# Nanobody variants against an ATP synthase subunit

The target is the ATP synthase F1 complex delta/epsilon subunit N-terminal domain-containing protein from Mycoplasmatota.

Target sequence: MKKQKKWVEVKKISLKILTPKGVFLESSPYSVAVKTKLGYRIAQYGITPFVGVISSSNLHILNDNEKIEIPIKSGIVYANKYEVLIFSEDQLSST

Starting nanobody, numbered sequentially along its chain: QVQLVESGGGVVQPGRSLRLSCAASGFTSGPIQIGWYRQAPGKQRELVASIDLNVGEENYADSVKGRFTISRDNSKNTMYLQMNSLKPEDTAVYYCATYIEDPVTEDLSAHWGQGTQVTVSS

The predicted pose of the binder on its target:
Amino acid sequence: MKKQKKWVEVKKISLKILTPKGVFLESSPYSVAVKTKLGYRIAQYGITPFVGVISSSNLHILNDNEKIEIPIKSGIVYANKYEVLIFSEDQLSST
Amino acid sequence: QVQLVESGGGVVQPGRSLRLSCAASGFTSGPIQIGWYRQAPGKQRELVASIDLNVGEENYADSVKGRFTISRDNSKNTMYLQMNSLKPEDTAVYYCATYIEDPVTEDLSAHWGQGTQVTVSS
């Protein structure tokens, strides 16, 4: 696995992804990119709050050693300067 | 290949202004977000200002609101950071960055400049 170049510590945000069956994921990434009906929005520490309707796409979650992509069909995103909440209408793949 | 080149950094006295520029090249499609980040010695890199290009919203760190203005020139693929009323705590390396969506795969990639030093000292 290729070692990523370590940037000096970047402030993280709180991420929680909820599905009808409960919490799918909790983590503290550097950023979350989510595609809304208005296009991709980037949530990161310090951003102005927004709410969006999620379009079918991949969530892009940037963390210390990897970028994580999670397919999502639909839902709602709420983000503020400290946190991101994603409410998926459907269950998400865990495998 | 996407390239970002910052310019306009320097040494200035408190209360003065600087304008940073970030020239971008190598796109085949437009960015979805552009922004300025800074890192002071011994501190974490932080968001200073950004433009969400899909909705046109500007975001500013609380510490720079009312003093800094992000903008772009549609004709030049260039973004700017106008920094007014500079304070010693604004001393940092300033980086421009962009997120670009691949129009076919919808994969996102982040691209960073190498940074420009801003020093505010009395």

All structures and binding changes described here are computed predictions, not laboratory measurements.

## 1. Ala110→Val

Ala110, in the binder's CDR3 loop, makes no consistent contact with the target. With valine there, the variant is a far better predicted binder and becomes the working design. Val110 has no stable partner either, but binder Arg45 now rests against target Val10 and forms a backbone-to-backbone hydrogen bond with target Lys11. The benefit may therefore be indirect, through how the nanobody sits.

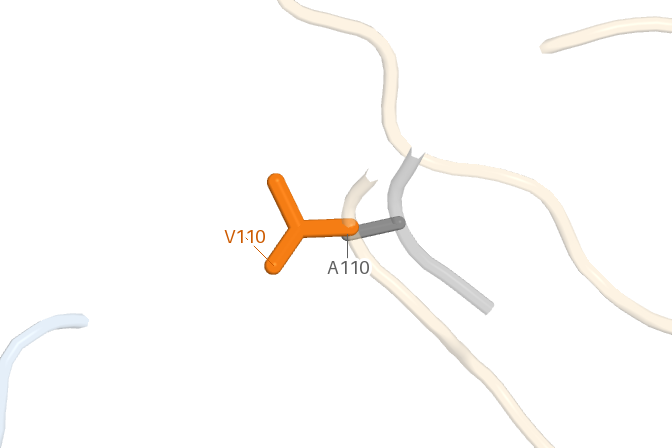
Ala110→Val, with the old side chain gray and the new one orange; target residues, blue in the other close-ups, are too distant to appear. Each close-up shows one of several predicted models, with close polar atoms joined by dashes; the discussion ignores those that don't recur across predictions.

## 2. Tyr99→Arg

Tyr99 in CDR3 hydrogen-bonds to target Ser31 and lies against both that serine and Ile42. The arginine variant underperforms badly in silico. No reliable binding pose emerges, perhaps because a flexible, charged chain cannot replace an aromatic ring beside the nonpolar Ile42.

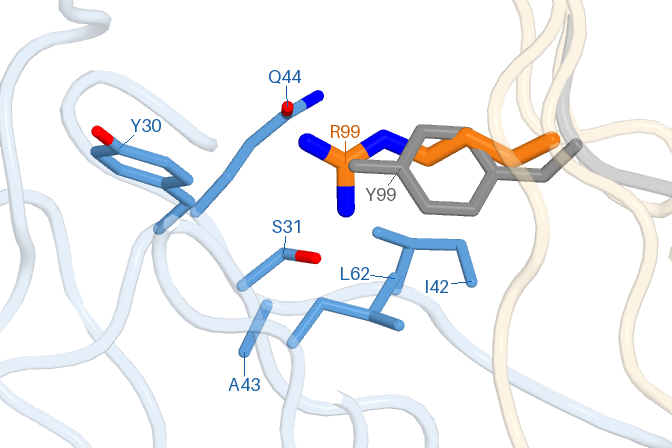
Tyr99→Arg, overlaid on the earlier pose, near target Ser31, Ile42 and Gln44.

## 3. Gln33→Ile

In CDR1, Gln33 touches target Ile42 and hydrogen-bonds to target Gln44. With isoleucine, the nanobody is predicted to bind much more weakly. Ile33 still meets Ile42 but offers Gln44 nothing in place of the hydrogen bond, a likely cause of the decline. Binder Ile32 also leaves target Ile42, and binder Asp107 loses its salt bridge to target Lys67.

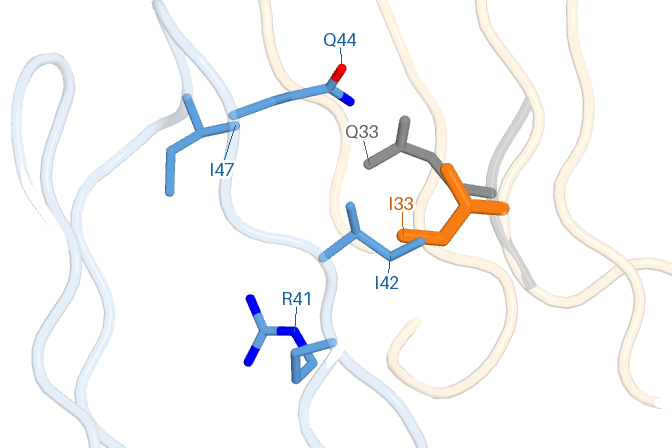
Gln33→Ile beside target Ile42, Gln44 and Ile47.

## 4. Asn54→Phe and Tyr99→Asn

Asn54 in CDR2 sits against target Gly39 and hydrogen-bonds to the backbone of target Tyr40, while binder Tyr99 engages target Ser31 and Ile42. Replacing both gives a far poorer predicted binder, with no dependable pose. Phenylalanine cannot make the side-chain hydrogen bond, and asparagine lacks tyrosine's reach, so either mutation could be responsible.

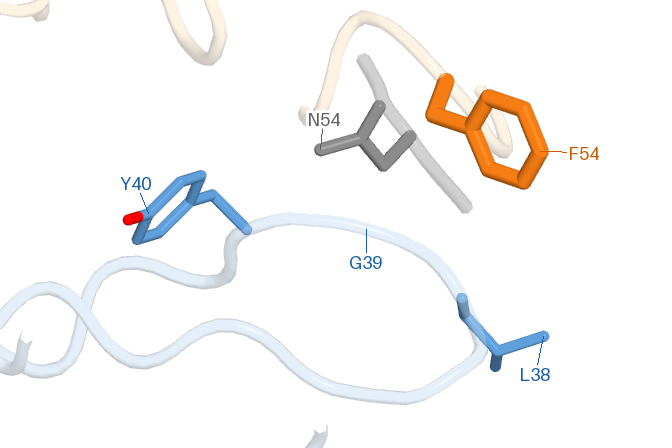
Asn54→Phe, overlaid on the earlier pose, near target Leu38, Gly39 and Tyr40.

## 5. Tyr99→Ser

Serine keeps a hydroxyl at binder position 99 but removes the ring that meets target Ser31 and Ile42. Predicted binding is much weaker, and the nanobody cannot be placed with confidence. A hydroxyl so close to the backbone probably cannot span the same distance.

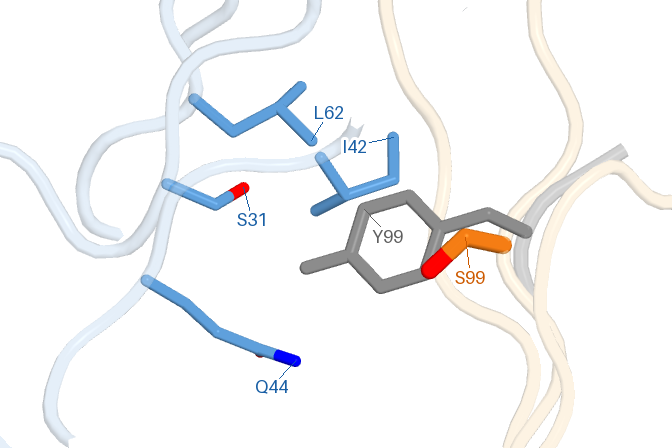
Tyr99→Ser, overlaid on the earlier pose, near target Ser31 and Ile42.

## 6. Leu108→Asp

Leu108 in CDR3 nestles among target Ala33, Tyr40 and His60, and its backbone hydrogen-bonds to target Lys67. This variant underperforms the working design by a wide margin in silico. Its pose is uncertain, but burying a carboxylate against a largely nonpolar patch is likely to be costly.

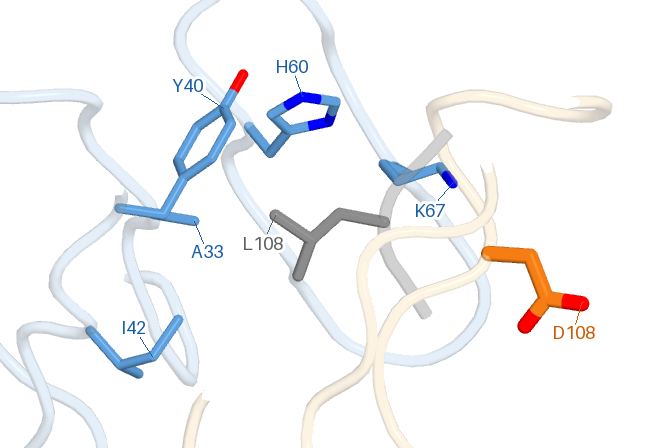
Leu108→Asp, overlaid on the earlier pose, near target Ala33, Tyr40 and His60.

## 7. Asp52→Trp

Asp52 in CDR2 lies against target Arg41 and forms a salt bridge with it. Tryptophan makes the nanobody a much poorer predicted binder. No convincing complex is modelled, which could reflect the lost charge pairing, the added bulk or both.

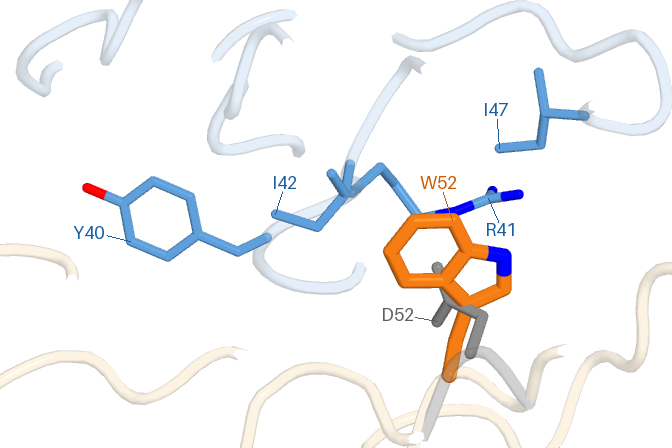
Asp52→Trp beside target Arg41, Ile42 and Ile47.

## 8. Asn54→Leu and Leu108→Lys

These mutations replace the binder amide that bonds to the backbone of target Tyr40 and the leucine that meets its ring. The variant is predicted to bind far more weakly and has no well-defined pose. A charge at position 108 may again be unwelcome, although its effect cannot be separated from that of Leu54.

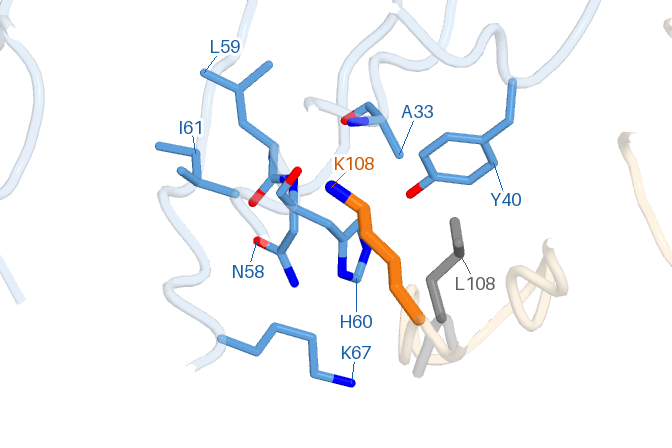
Leu108→Lys, overlaid on the earlier pose, near target Ala33, Tyr40, His60 and Lys67.

## 9. Tyr99→Gln

Glutamine offers a longer polar chain than serine or asparagine where binder Tyr99 meets target Ser31 and Ile42. The result is a far poorer predicted binder, with no trustworthy placement. Hydrogen-bonding ability alone appears insufficient here, suggesting that the ring's size and shape matter.

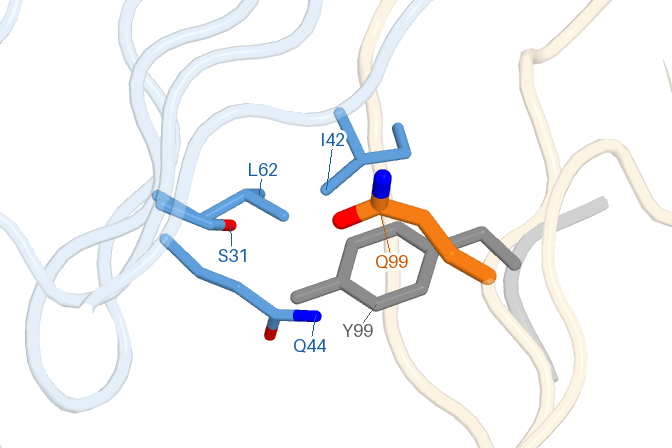
Tyr99→Gln, overlaid on the earlier pose, near target Ser31 and Ile42.

## 10. Ile32→Leu

Ile32 in CDR1 touches target Tyr40 and Ile42. Its isomer leucine underperforms in silico. Leu32 keeps Tyr40 but loses Ile42, and the backbone bond between binder Arg45 and target Lys11 disappears. Since size and hydrophobicity hardly change, the position of the side-chain branch probably matters.

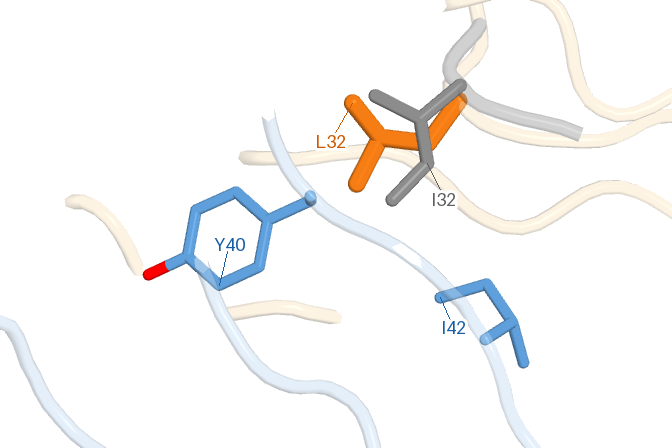
Ile32→Leu beside target Tyr40 and Ile42.

## 11. Gln33→Phe and Glu101→Ile

Binder Gln33 contacts target Ile42 and hydrogen-bonds to target Gln44, while Glu101 in CDR3 leans on target Tyr40. The double mutant is predicted to bind more tightly and becomes the working design, retaining Val110.

Phe33 spreads across target Ile42, Gln44 and Ile47, plausibly making up for the lost hydrogen bond as isoleucine did not. Ile101 gives Tyr40 a nonpolar neighbor. Binder Glu106 gains a salt bridge to target Lys35 and a hydrogen bond to Tyr40, and binder Asn59 bonds to the backbone of target Gly46. However, binder Leu108 leaves Tyr40, and binder Arg45 loses its bond to target Lys11. Neither mutation can be credited alone.

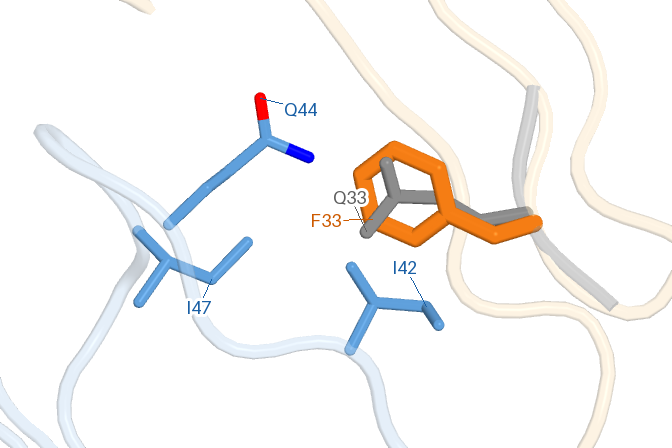
Gln33→Phe beside target Ile42, Gln44 and Ile47.

## 12. Asp52→His and Leu108→Ile

Binder Asp52 pairs with target Arg41, and binder Leu108 now contacts target Ala33, His60 and Leu62. Together the mutations give a poorer predicted binder. His52 touches target Arg41 and Ile47 and bonds to the Ile42 backbone, but the salt bridge is gone. Ile108 keeps His60 and the backbone bond to target Lys67, trading Ala33 and Leu62 for Tyr40. Binder Ile32 also loses target Ile42. These losses seem to outweigh the new contacts, though either mutation could be at fault.

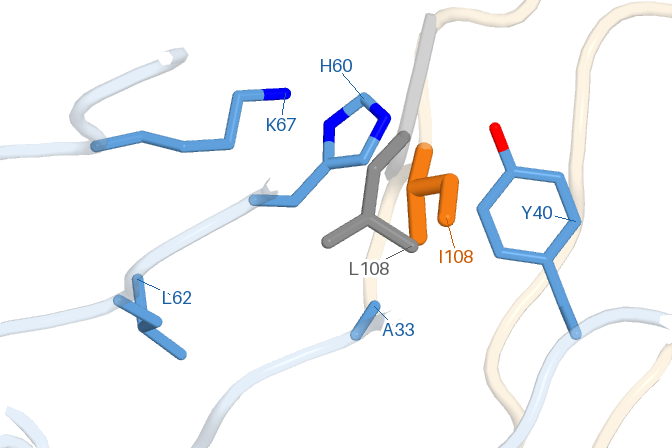
Leu108→Ile among target Ala33, Tyr40, His60 and Leu62.

## 13. Asn54→Gln

Binder Asn54 contacts target Gly39 and the Tyr40 backbone. Lengthening it to glutamine leaves predicted binding essentially unchanged, and the working design keeps asparagine. Gln54 makes the same contacts, suggesting that either amide can serve.

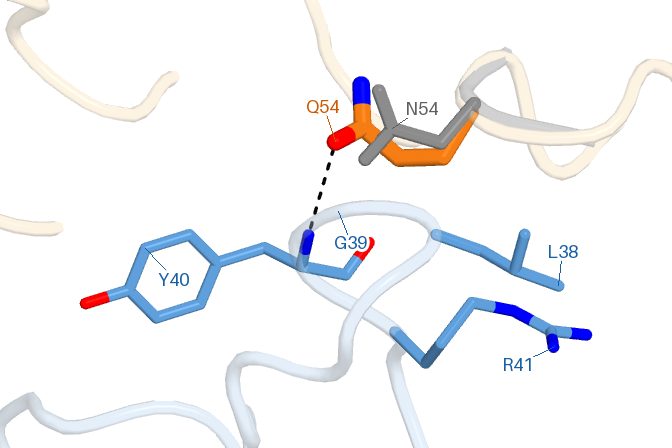
Asn54→Gln beside target Leu38, Gly39 and Tyr40.

## 14. Tyr99→Gln and Ile101→Leu

In CDR3, Tyr99 bonds to target Ser31 and touches Ile42, while Ile101 meets target Tyr40. In silico, this variant greatly underperforms. Gln99 and Leu101 still reach Ile42 and Tyr40 respectively, but the Ser31 bond is lost, as is the packing of binder Tyr37 against target Gln44. Tyr99→Gln is the likelier cause, given its effect alone in variant 9.

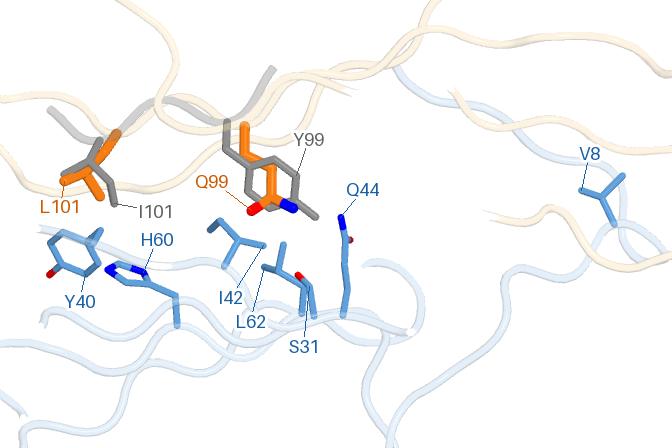
Tyr99→Gln and Ile101→Leu near target Ser31, Tyr40, Ile42 and Gln44.

## 15. Ile32→Val and Val110→Asn

Binder Ile32 spans target Tyr40 and Ile42, and binder Val110 now rests on target Trp7. The variant performs about equally in silico and is not carried forward. Val32 keeps only Ile42, while Asn110 merely grazes target Trp7 and Leu62. Comparison with Leu32 hints that Ile42 is the more valuable partner, although the paired mutations could offset each other.

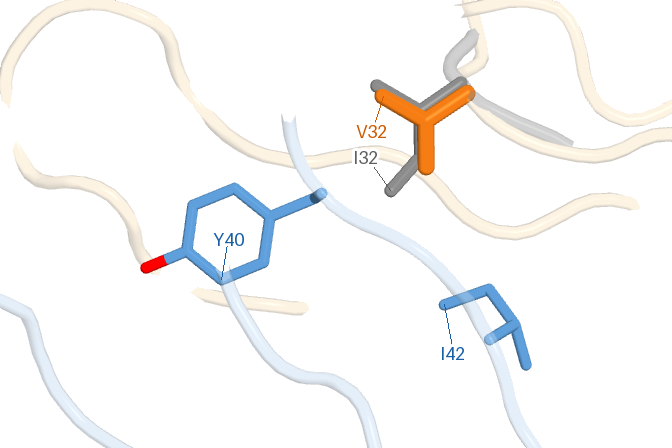
Ile32→Val beside target Tyr40 and Ile42.

## 16. Val110→Ile

This mutation enlarges binder Val110, which contacts target Trp7. Predicted binding stays about the same, so valine remains. Ile110 meets target Val8 and Leu62 instead, apparently an even exchange.

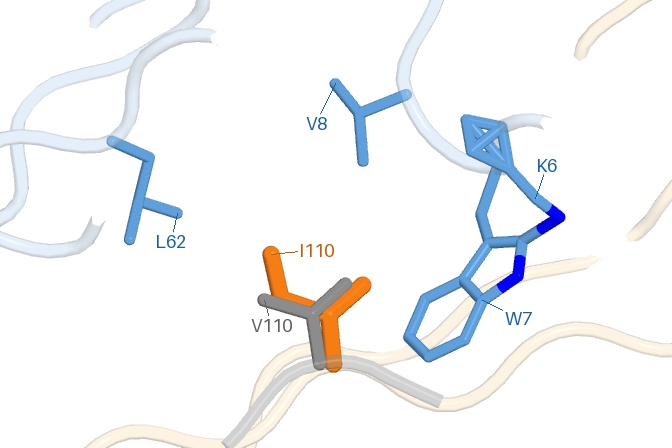
Val110→Ile near target Trp7, Val8 and Leu62.

## What the predictions favor

The best design overall is variant 11, carrying Gln33→Phe, Glu101→Ile and Ala110→Val. It is a far better predicted binder than the start, with a confidently modelled interface.

Final sequence: QVQLVESGGGVVQPGRSLRLSCAASGFTSGPIFIGWYRQAPGKQRELVASIDLNVGEENYADSVKGRFTISRDNSKNTMYLQMNSLKPEDTAVYYCATYIIDPVTEDLSVHWGQGTQVTVSS

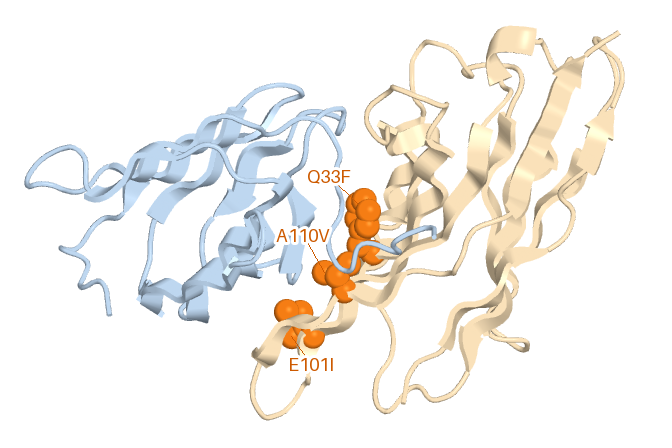
The final complex, with the target pale blue, the binder pale orange and side chains that differ from the start as orange spheres.

The predictions favor a binder that covers target Tyr40, Ile42 and their neighbors with closely fitting aromatic and aliphatic side chains. That means tyrosine at 99, which also bonds to target Ser31, leucine at 108, a β-branched residue at 32, and Phe33 together with Ile101. Polar contacts complement this packing, with Asp52 opposite target Arg41 and an amide at 54 facing the Tyr40 backbone. At binder position 110, valine is strongly preferred to alanine, and isoleucine does about as well as valine.

They disfavor swapping the Tyr99 ring for a nonaromatic polar or charged chain, placing a charge at 108, or replacing Asp52 with a bulky ring. Hydrophobicity alone is not enough: leucine at 32 and isoleucine at 33 each give up a target contact and weaken predicted binding.